Mutating a nanobody against a Halovenus tetratricopeptide repeat-containing protein

Target, the Halovenus protein or possibly one domain of it: MSHDSPPDVTAVLGQLLSAGQQAAEDGDTETALSTVESAERVISNKVPNEHERKRLLHGCQRVRAHLGPDGTGDGAVAAEYLAAMERQVGEE

Starting nanobody binder, numbered sequentially along its chain: EVQLVESGGGLVQAGGSLRLSCAASGSISSISLMGWYRQAPGKQRVVVASISESGSTAYSNSVKGRFTISRDNAKNTVYLQMNSLKPEDTAVYYCWLDADMINDYWGQGTQVTVSS

All structures here are computed, so every effect on binding is a prediction rather than a measurement.

1. The starting design is the first incumbent, the design to beat. Its CDR3 residue Ile102 rests against the target's Arg55. After Ile102Leu, is the binder predicted to bind more or less avidly? Result: Apparently neither; predicted binding looks unchanged, and the incumbent stays. Leucine lies against Arg55 too, suggesting that either isomer can cover the nonpolar stem of the arginine.

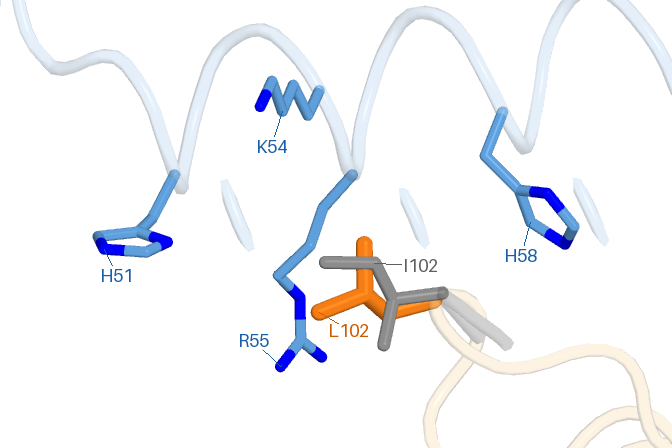
Ile102Leu is shown with the old side chain in gray, the new one in orange, and the target's His51, Lys54, Arg55 and His58 in blue. Each close-up shows one of several predicted models, with close polar atoms joined by dashes; the discussion ignores those that don't recur across predictions.

2. Ser52, in the binder's CDR2, forms a hydrogen bond with the target's Glu80. Would the Ser52Asp variant be expected to bind less well than the incumbent? Result: Yes, far less well by prediction, so Ser52 stays. The variant has no reliable bound arrangement from which to read contacts. A likely cause is that a hydroxyl able to donate a hydrogen bond gives way to a carboxylate, which would repel Glu80.

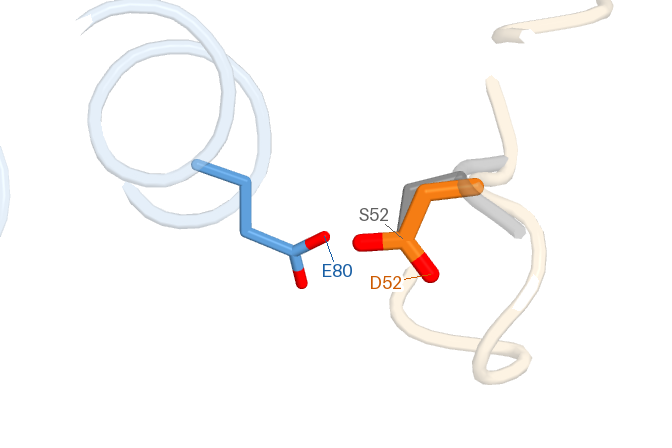
Ser52Asp is shown near the target's Glu80, with the variant superimposed on the earlier design's pose.

3. The binder's Asp104, in CDR3, lies against the target's His58 and forms a salt bridge with its Arg62. Would you expect Asp104Asn to loosen the modelled hold on the target? Result: Yes, the predicted hold loosens greatly, and the mutation is dropped. No dependable complex emerges. Asparagine is nearly the same shape as aspartate but neutral, so negative charge near Arg62 probably matters in this design.

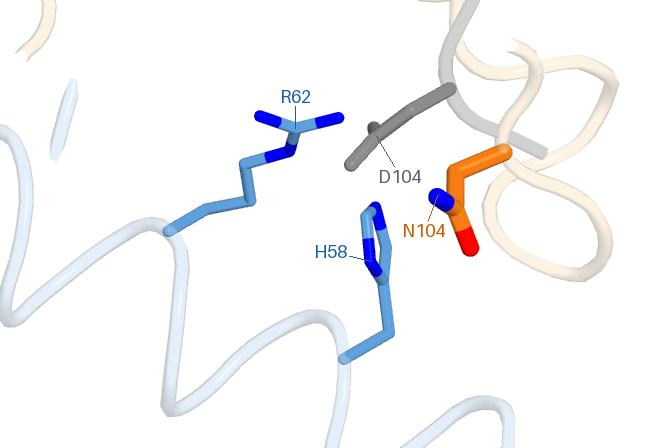
Asp104Asn is shown with the target's His58 and Arg62.

4. Also in the binder's CDR3, Asp98 fits against the target's His58 and Tyr81 and hydrogen-bonds to both. Does Asp98Leu compromise predicted recognition of the target? Result: Yes, predicted recognition is severely compromised, and Asp98 stays. The binder cannot be placed on the target with confidence. Leucine is branched like aspartate but has no polar tip, so it would probably leave these helical residues without their hydrogen-bond partner.

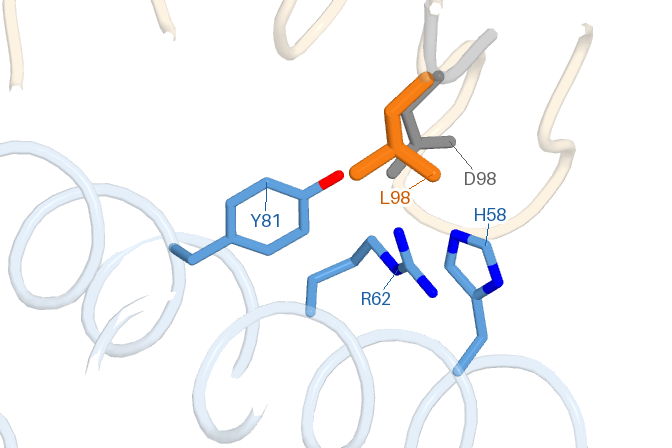
Ser and Tyr are not altered in this view of Asp98Leu, which shows the variant on the earlier design's pose with the target's His58, Arg62 and Tyr81.

5. Ser56, in the binder's CDR2, hydrogen-bonds to the target's Glu80. After Ser56Arg, is predicted binding more or less avid? Result: More avid, it seems, and this variant becomes the incumbent. Arginine gives up the serine's bond but forms a salt bridge with the target's Glu25, lies against its Ala76 and hydrogen-bonds to that residue's backbone. Elsewhere, the binder's Ser52 settles against Glu80, while its Leu33 touches the target's Arg62 and its Asp98 pairs with that arginine's charge. A long, positive side chain plausibly suits this acidic patch because it reaches partners that serine cannot.

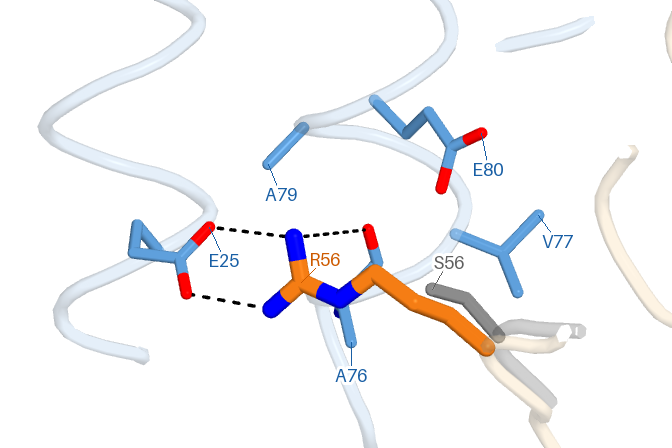
Ser56Arg is shown with the target's Glu25, Ala76, Val77, Ala79 and Glu80.

6. The binder's Ser54, in CDR2, hydrogen-bonds to the target's Glu80 through both side chain and backbone. Would the Ser54Lys variant be expected to bind less well than the incumbent? Result: Yes, it is predicted to bind less well and is set aside. Lysine finds no lasting partner. The binder's Arg56 gains a salt bridge to Glu80 and its Met101 touches that residue, but its Leu33, Ser50 and Ser52 lose packing against the target's Arg62, His66 and Glu80, respectively. Positive charge near an acidic patch is apparently not enough when the side chain fails to engage it.

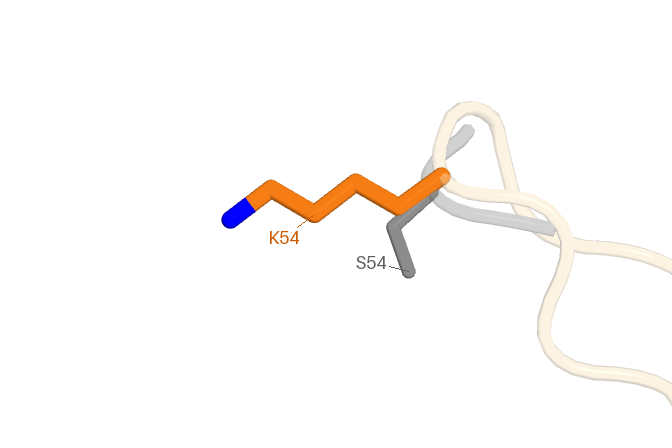
Ser54Lys is shown with the old binder superimposed on the new pose and no target residue near enough to draw.

7. Leu33, in the binder's CDR1, nestles against the target's Arg62, Val77 and Tyr81. Would you expect Leu33Ile to loosen the modelled hold? Result: No, the predicted hold tightens, and the new incumbent carries Leu33Ile/Ser56Arg. Isoleucine keeps Val77 and Tyr81 but leaves Arg62. The binder's Asp98 trades its salt bridge with Arg62 for packing on the target's His58, and its Met101 loses touch with the target's Met85. These contacts do not clearly explain the gain; branching closer to the backbone may simply fit this hydrophobic patch better.

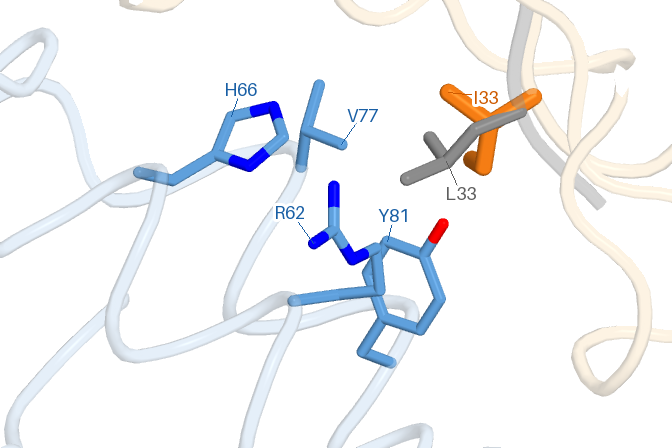
Leu33Ile is shown with the target's Arg62, His66, Val77 and Tyr81.

8. The binder's Ala58, in CDR2, sits against the target's loop residues Thr72 and Asp74 and its helical Val77. Does Ala58Thr compromise predicted recognition? Result: Yes, predicted recognition suffers, and alanine stays. Threonine keeps those contacts and adds hydrogen bonds to Thr72 and the backbone of Asp74, while the backbone of the binder's Ile102 bonds to the target's His58. The contacts therefore do not account for the loss. Crowding, or the cost of stripping water from a hydroxyl, may outweigh the new bonds.

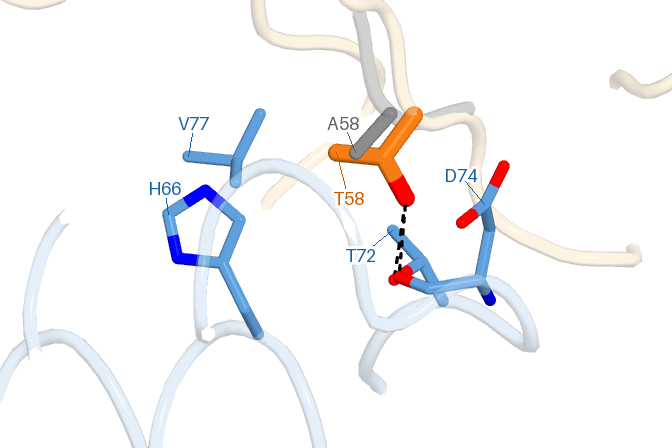
Ala58Thr is shown with the target's His66, Thr72, Asp74 and Val77.

9. Ser50, in the binder's CDR2, touches and hydrogen-bonds to the target's His66. After Ser50Val, is the binder predicted to bind more or less avidly? Result: Much less avidly, it seems, so the incumbent stands. Valine touches His66 and the target's Val77 but cannot make the hydrogen bond. Although the binder's Arg56 gains a salt bridge to the target's Glu80, its Val47 comes away from His66 and its Ala58 from Val77. The extra bulk probably pushes these neighbors off the target, and the missing hydroxyl may add to the cost.

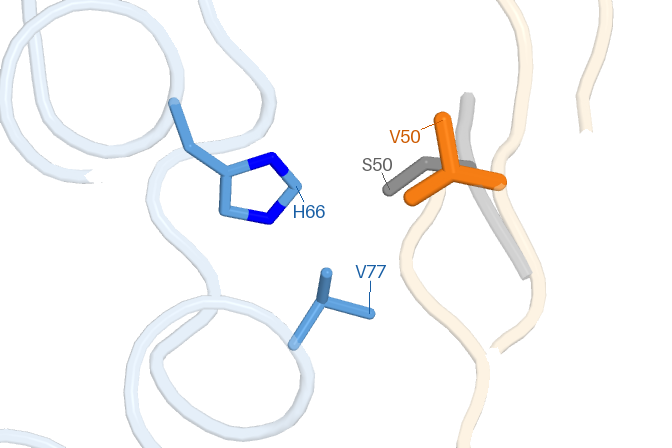
Ser50Val is shown with the target's His66 and Val77.

10. Asparagine offers a polar replacement for the same binder serine, the partner of the target's His66. Would the Ser50Asn variant be expected to bind less well than the incumbent? Result: Yes, much less well by prediction, and it is discarded. No trustworthy binding geometry is found. An amide can form hydrogen bonds, but it is larger than a hydroxyl and reaches farther, which again suggests a shortage of room.

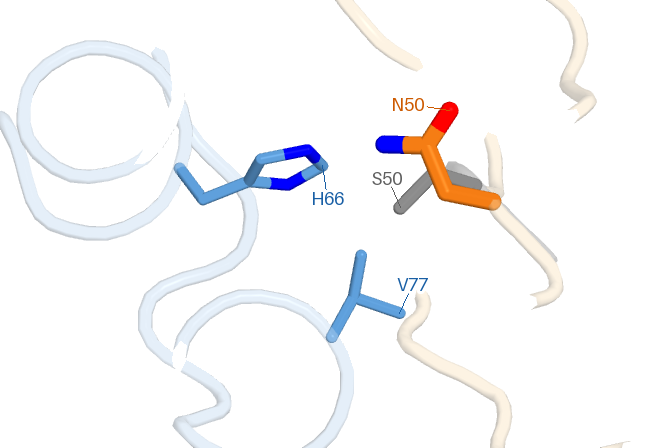
Ser50Asn is shown with the target's His66 and Val77.

11. The binder's Tyr59, in CDR2, only grazes the target's Thr72 and Asp74. Would you expect Tyr59Arg to loosen the modelled hold? Result: No, the predicted hold is essentially unchanged, and the incumbent remains. Arginine just brushes Thr72 and forms no salt bridge with Asp74. The position seems too peripheral for the added charge to matter.

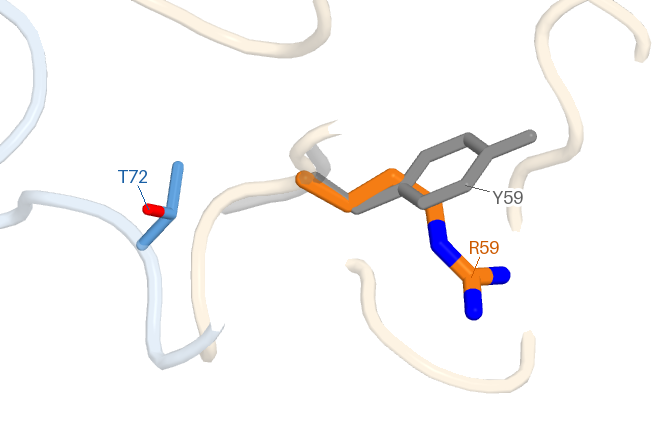
Tyr59Arg is shown with the target's Thr72.

12. Thr57, in the binder's CDR2, makes only glancing contact with the target's Asp74, Ala76 and Val77. Does Thr57Ile compromise predicted recognition? Result: No, predicted recognition is about the same, and the mutation is not carried forward. Isoleucine skims the same residues, so it probably buries too little surface to profit from being more hydrophobic.

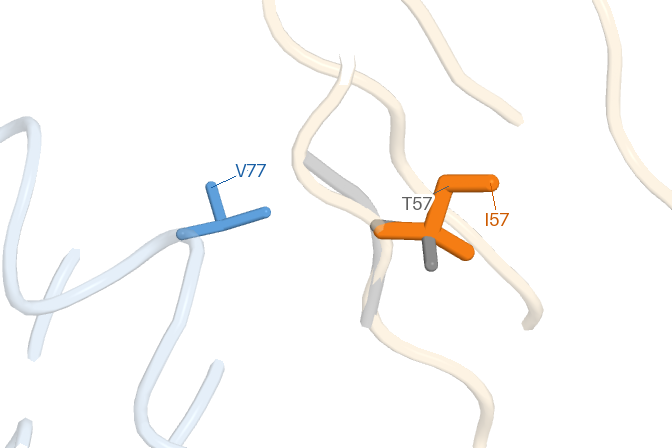
Thr57Ile is shown with the target's Val77.

13. The binder's Ser50 still lies against the target's His66 and hydrogen-bonds to it. After Ser50Thr, which keeps the hydroxyl and adds a methyl group, is predicted binding more or less avid? Result: Far less avid, it seems, and serine stays. Threonine preserves both the bond and the packing, yet the binder's framework residue Val47 loses contact with His66, as it does in the valine variant. A hydroxyl is evidently not sufficient. Valine, asparagine and threonine are all larger than serine, making tight space the simplest shared explanation.

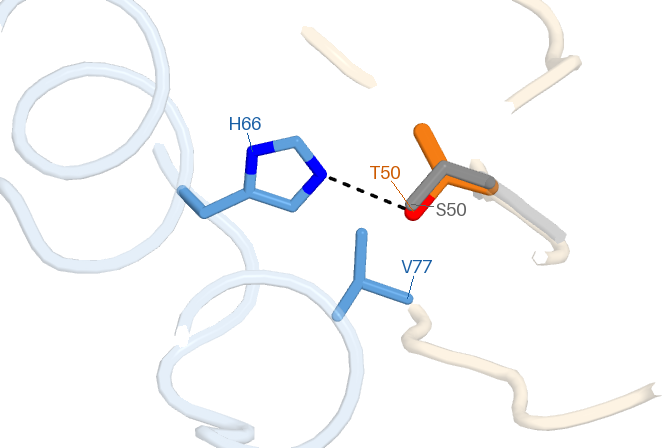
Ser50Thr is shown with the target's His66 and Val77.

14. The binder's Tyr59 remains at the fringe of the target's Thr72 and Asp74. Would the Tyr59His variant be expected to bind less well than the incumbent? Result: No, about as well by prediction, so nothing changes. The smaller ring touches the same loop residues just as lightly. Together with the arginine variant, this suggests that the side chain contributes little to the interface.

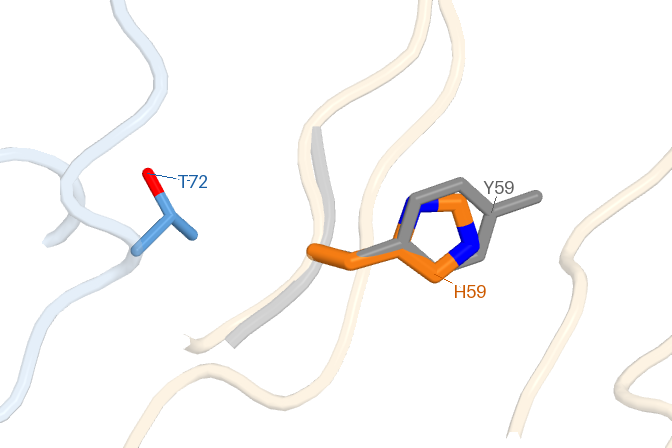
Tyr59His is shown with the target's Thr72.

15. Met101, in the binder's CDR3, lies along the target's Glu80 and Tyr81. Would you expect Met101Tyr to loosen the modelled hold? Result: No, the predicted hold tightens, and Leu33Ile/Ser56Arg/Met101Tyr becomes the incumbent. Tyrosine keeps both contacts, extends to the target's Ala84 and hydrogen-bonds to Glu80. A rigid ring with a polar tip probably suits this partly nonpolar, partly acidic helix face. The gain comes even though the binder's Ser54 loses its bond to Glu80 and its Asp104 loses the salt bridge to the target's Arg62, so neither interaction appears indispensable here.

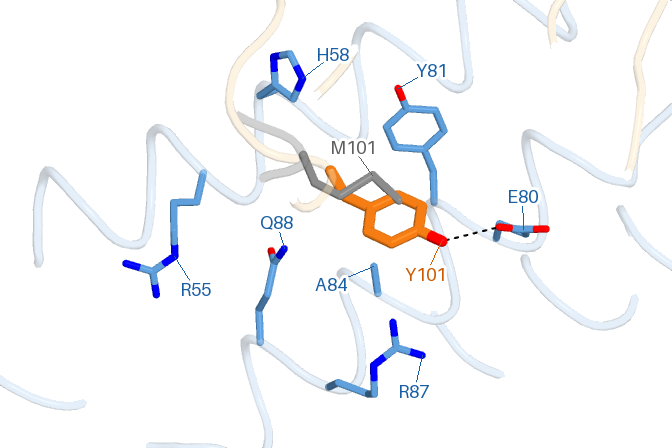
Met101Tyr is shown with nearby target residues including Glu80, Tyr81 and Ala84.

16. With Tyr101 in place, the binder's Asp98 still touches and hydrogen-bonds to the target's His58 and Tyr81. Does Asp98Leu compromise predicted recognition in this setting? Result: Yes, predicted recognition again falls sharply, and the mutation is rejected. Leucine keeps only the packing on Tyr81. The binder's Tyr37 and Trp96 lose their contacts with the target's Arg62, and its Tyr101 loses the bond to the target's Glu80. In exchange, the binder's Ser54 bonds to Glu80 and its Asp104 engages His58 and Arg62, but this does not compensate. Aspartate's hydrogen bonds probably help position the surrounding interface.

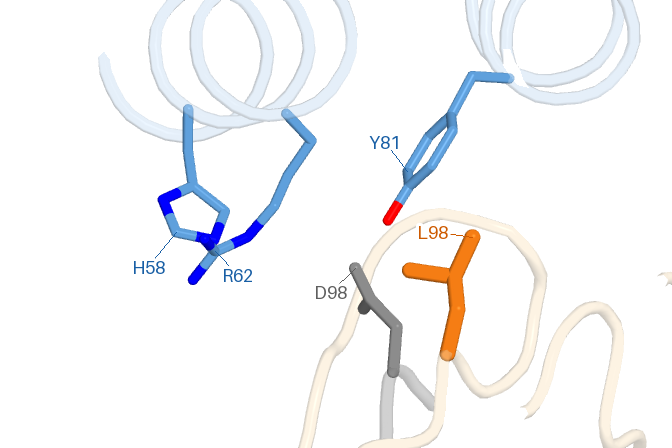
Asp98Leu is shown with the target's His58, Arg62 and Tyr81.

17. The binder's Thr57 still only skims the target's Asp74, Ala76 and Val77. After Thr57Tyr, is predicted binding more or less avid? Result: Apparently neither; predicted binding looks unchanged, and the incumbent is kept. The ring makes the same faint contacts, and the binder's Ser54 regains its hydrogen bond to the target's Glu80 without evident benefit. As with isoleucine, the side chain probably lies mostly outside the interface.

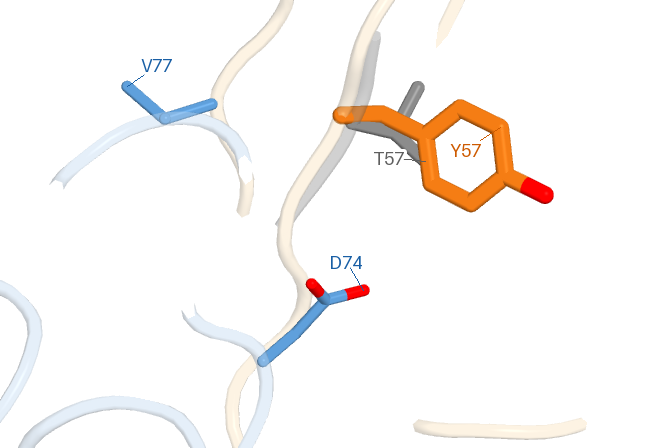
Thr57Tyr is shown with the target's Asp74 and Val77.

The best design overall is Leu33Ile/Ser56Arg/Met101Tyr, which has a confidently modelled interface and is predicted to bind far better than the starting nanobody. Its sequence is: EVQLVESGGGLVQAGGSLRLSCAASGSISSISIMGWYRQAPGKQRVVVASISESGRTAYSNSVKGRFTISRDNAKNTVYLQMNSLKPEDTAVYYCWLDADYINDYWGQGTQVTVSS

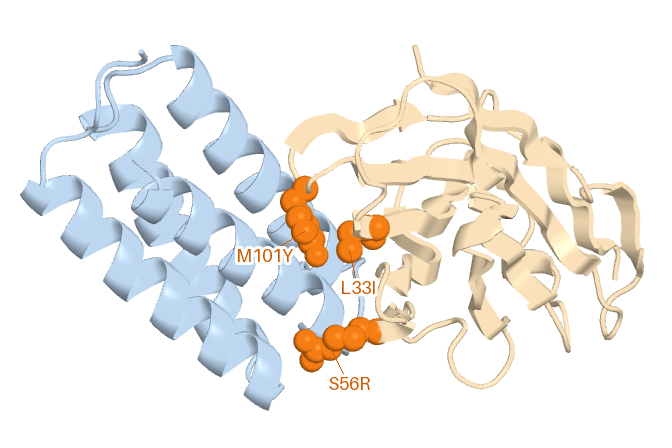
The whole final complex is shown with the target in pale blue, the binder in pale orange and the side chains that differ from the start as orange spheres.

Around the target's Glu25 and Glu80, the predictions favor hydrogen-bond donors and positive charge that can reach a partner: arginine at binder position 56, tyrosine at 101 and serine at 52. They disfavor aspartate at 52, and lysine at 54, where it engages nothing. The target's Val77 and Tyr81 suit a hydrophobic side chain at binder position 33, with isoleucine preferred to leucine.

Near the target's His58, Arg62 and Tyr81, the predictions favor keeping the binder's Asp98 and Asp104 and avoiding the neutral replacements tried, although the latter's salt bridge is absent from the final model. The binder's Tyr37 and Trp96 also meet Arg62, and its Val46 and Val47 meet the target's loop at Asp70 and Gly71, but their importance is untested.

Beside the target's His66, Thr72 and Val77, the predictions favor small side chains: serine at binder position 50 and alanine at 58. Binder positions 57, 59 and 102 tolerate the substitutions tried but gain nothing from them. Added bulk at 50 and 58 is best avoided, since even a variant that keeps or adds hydrogen bonds there is predicted to bind less well.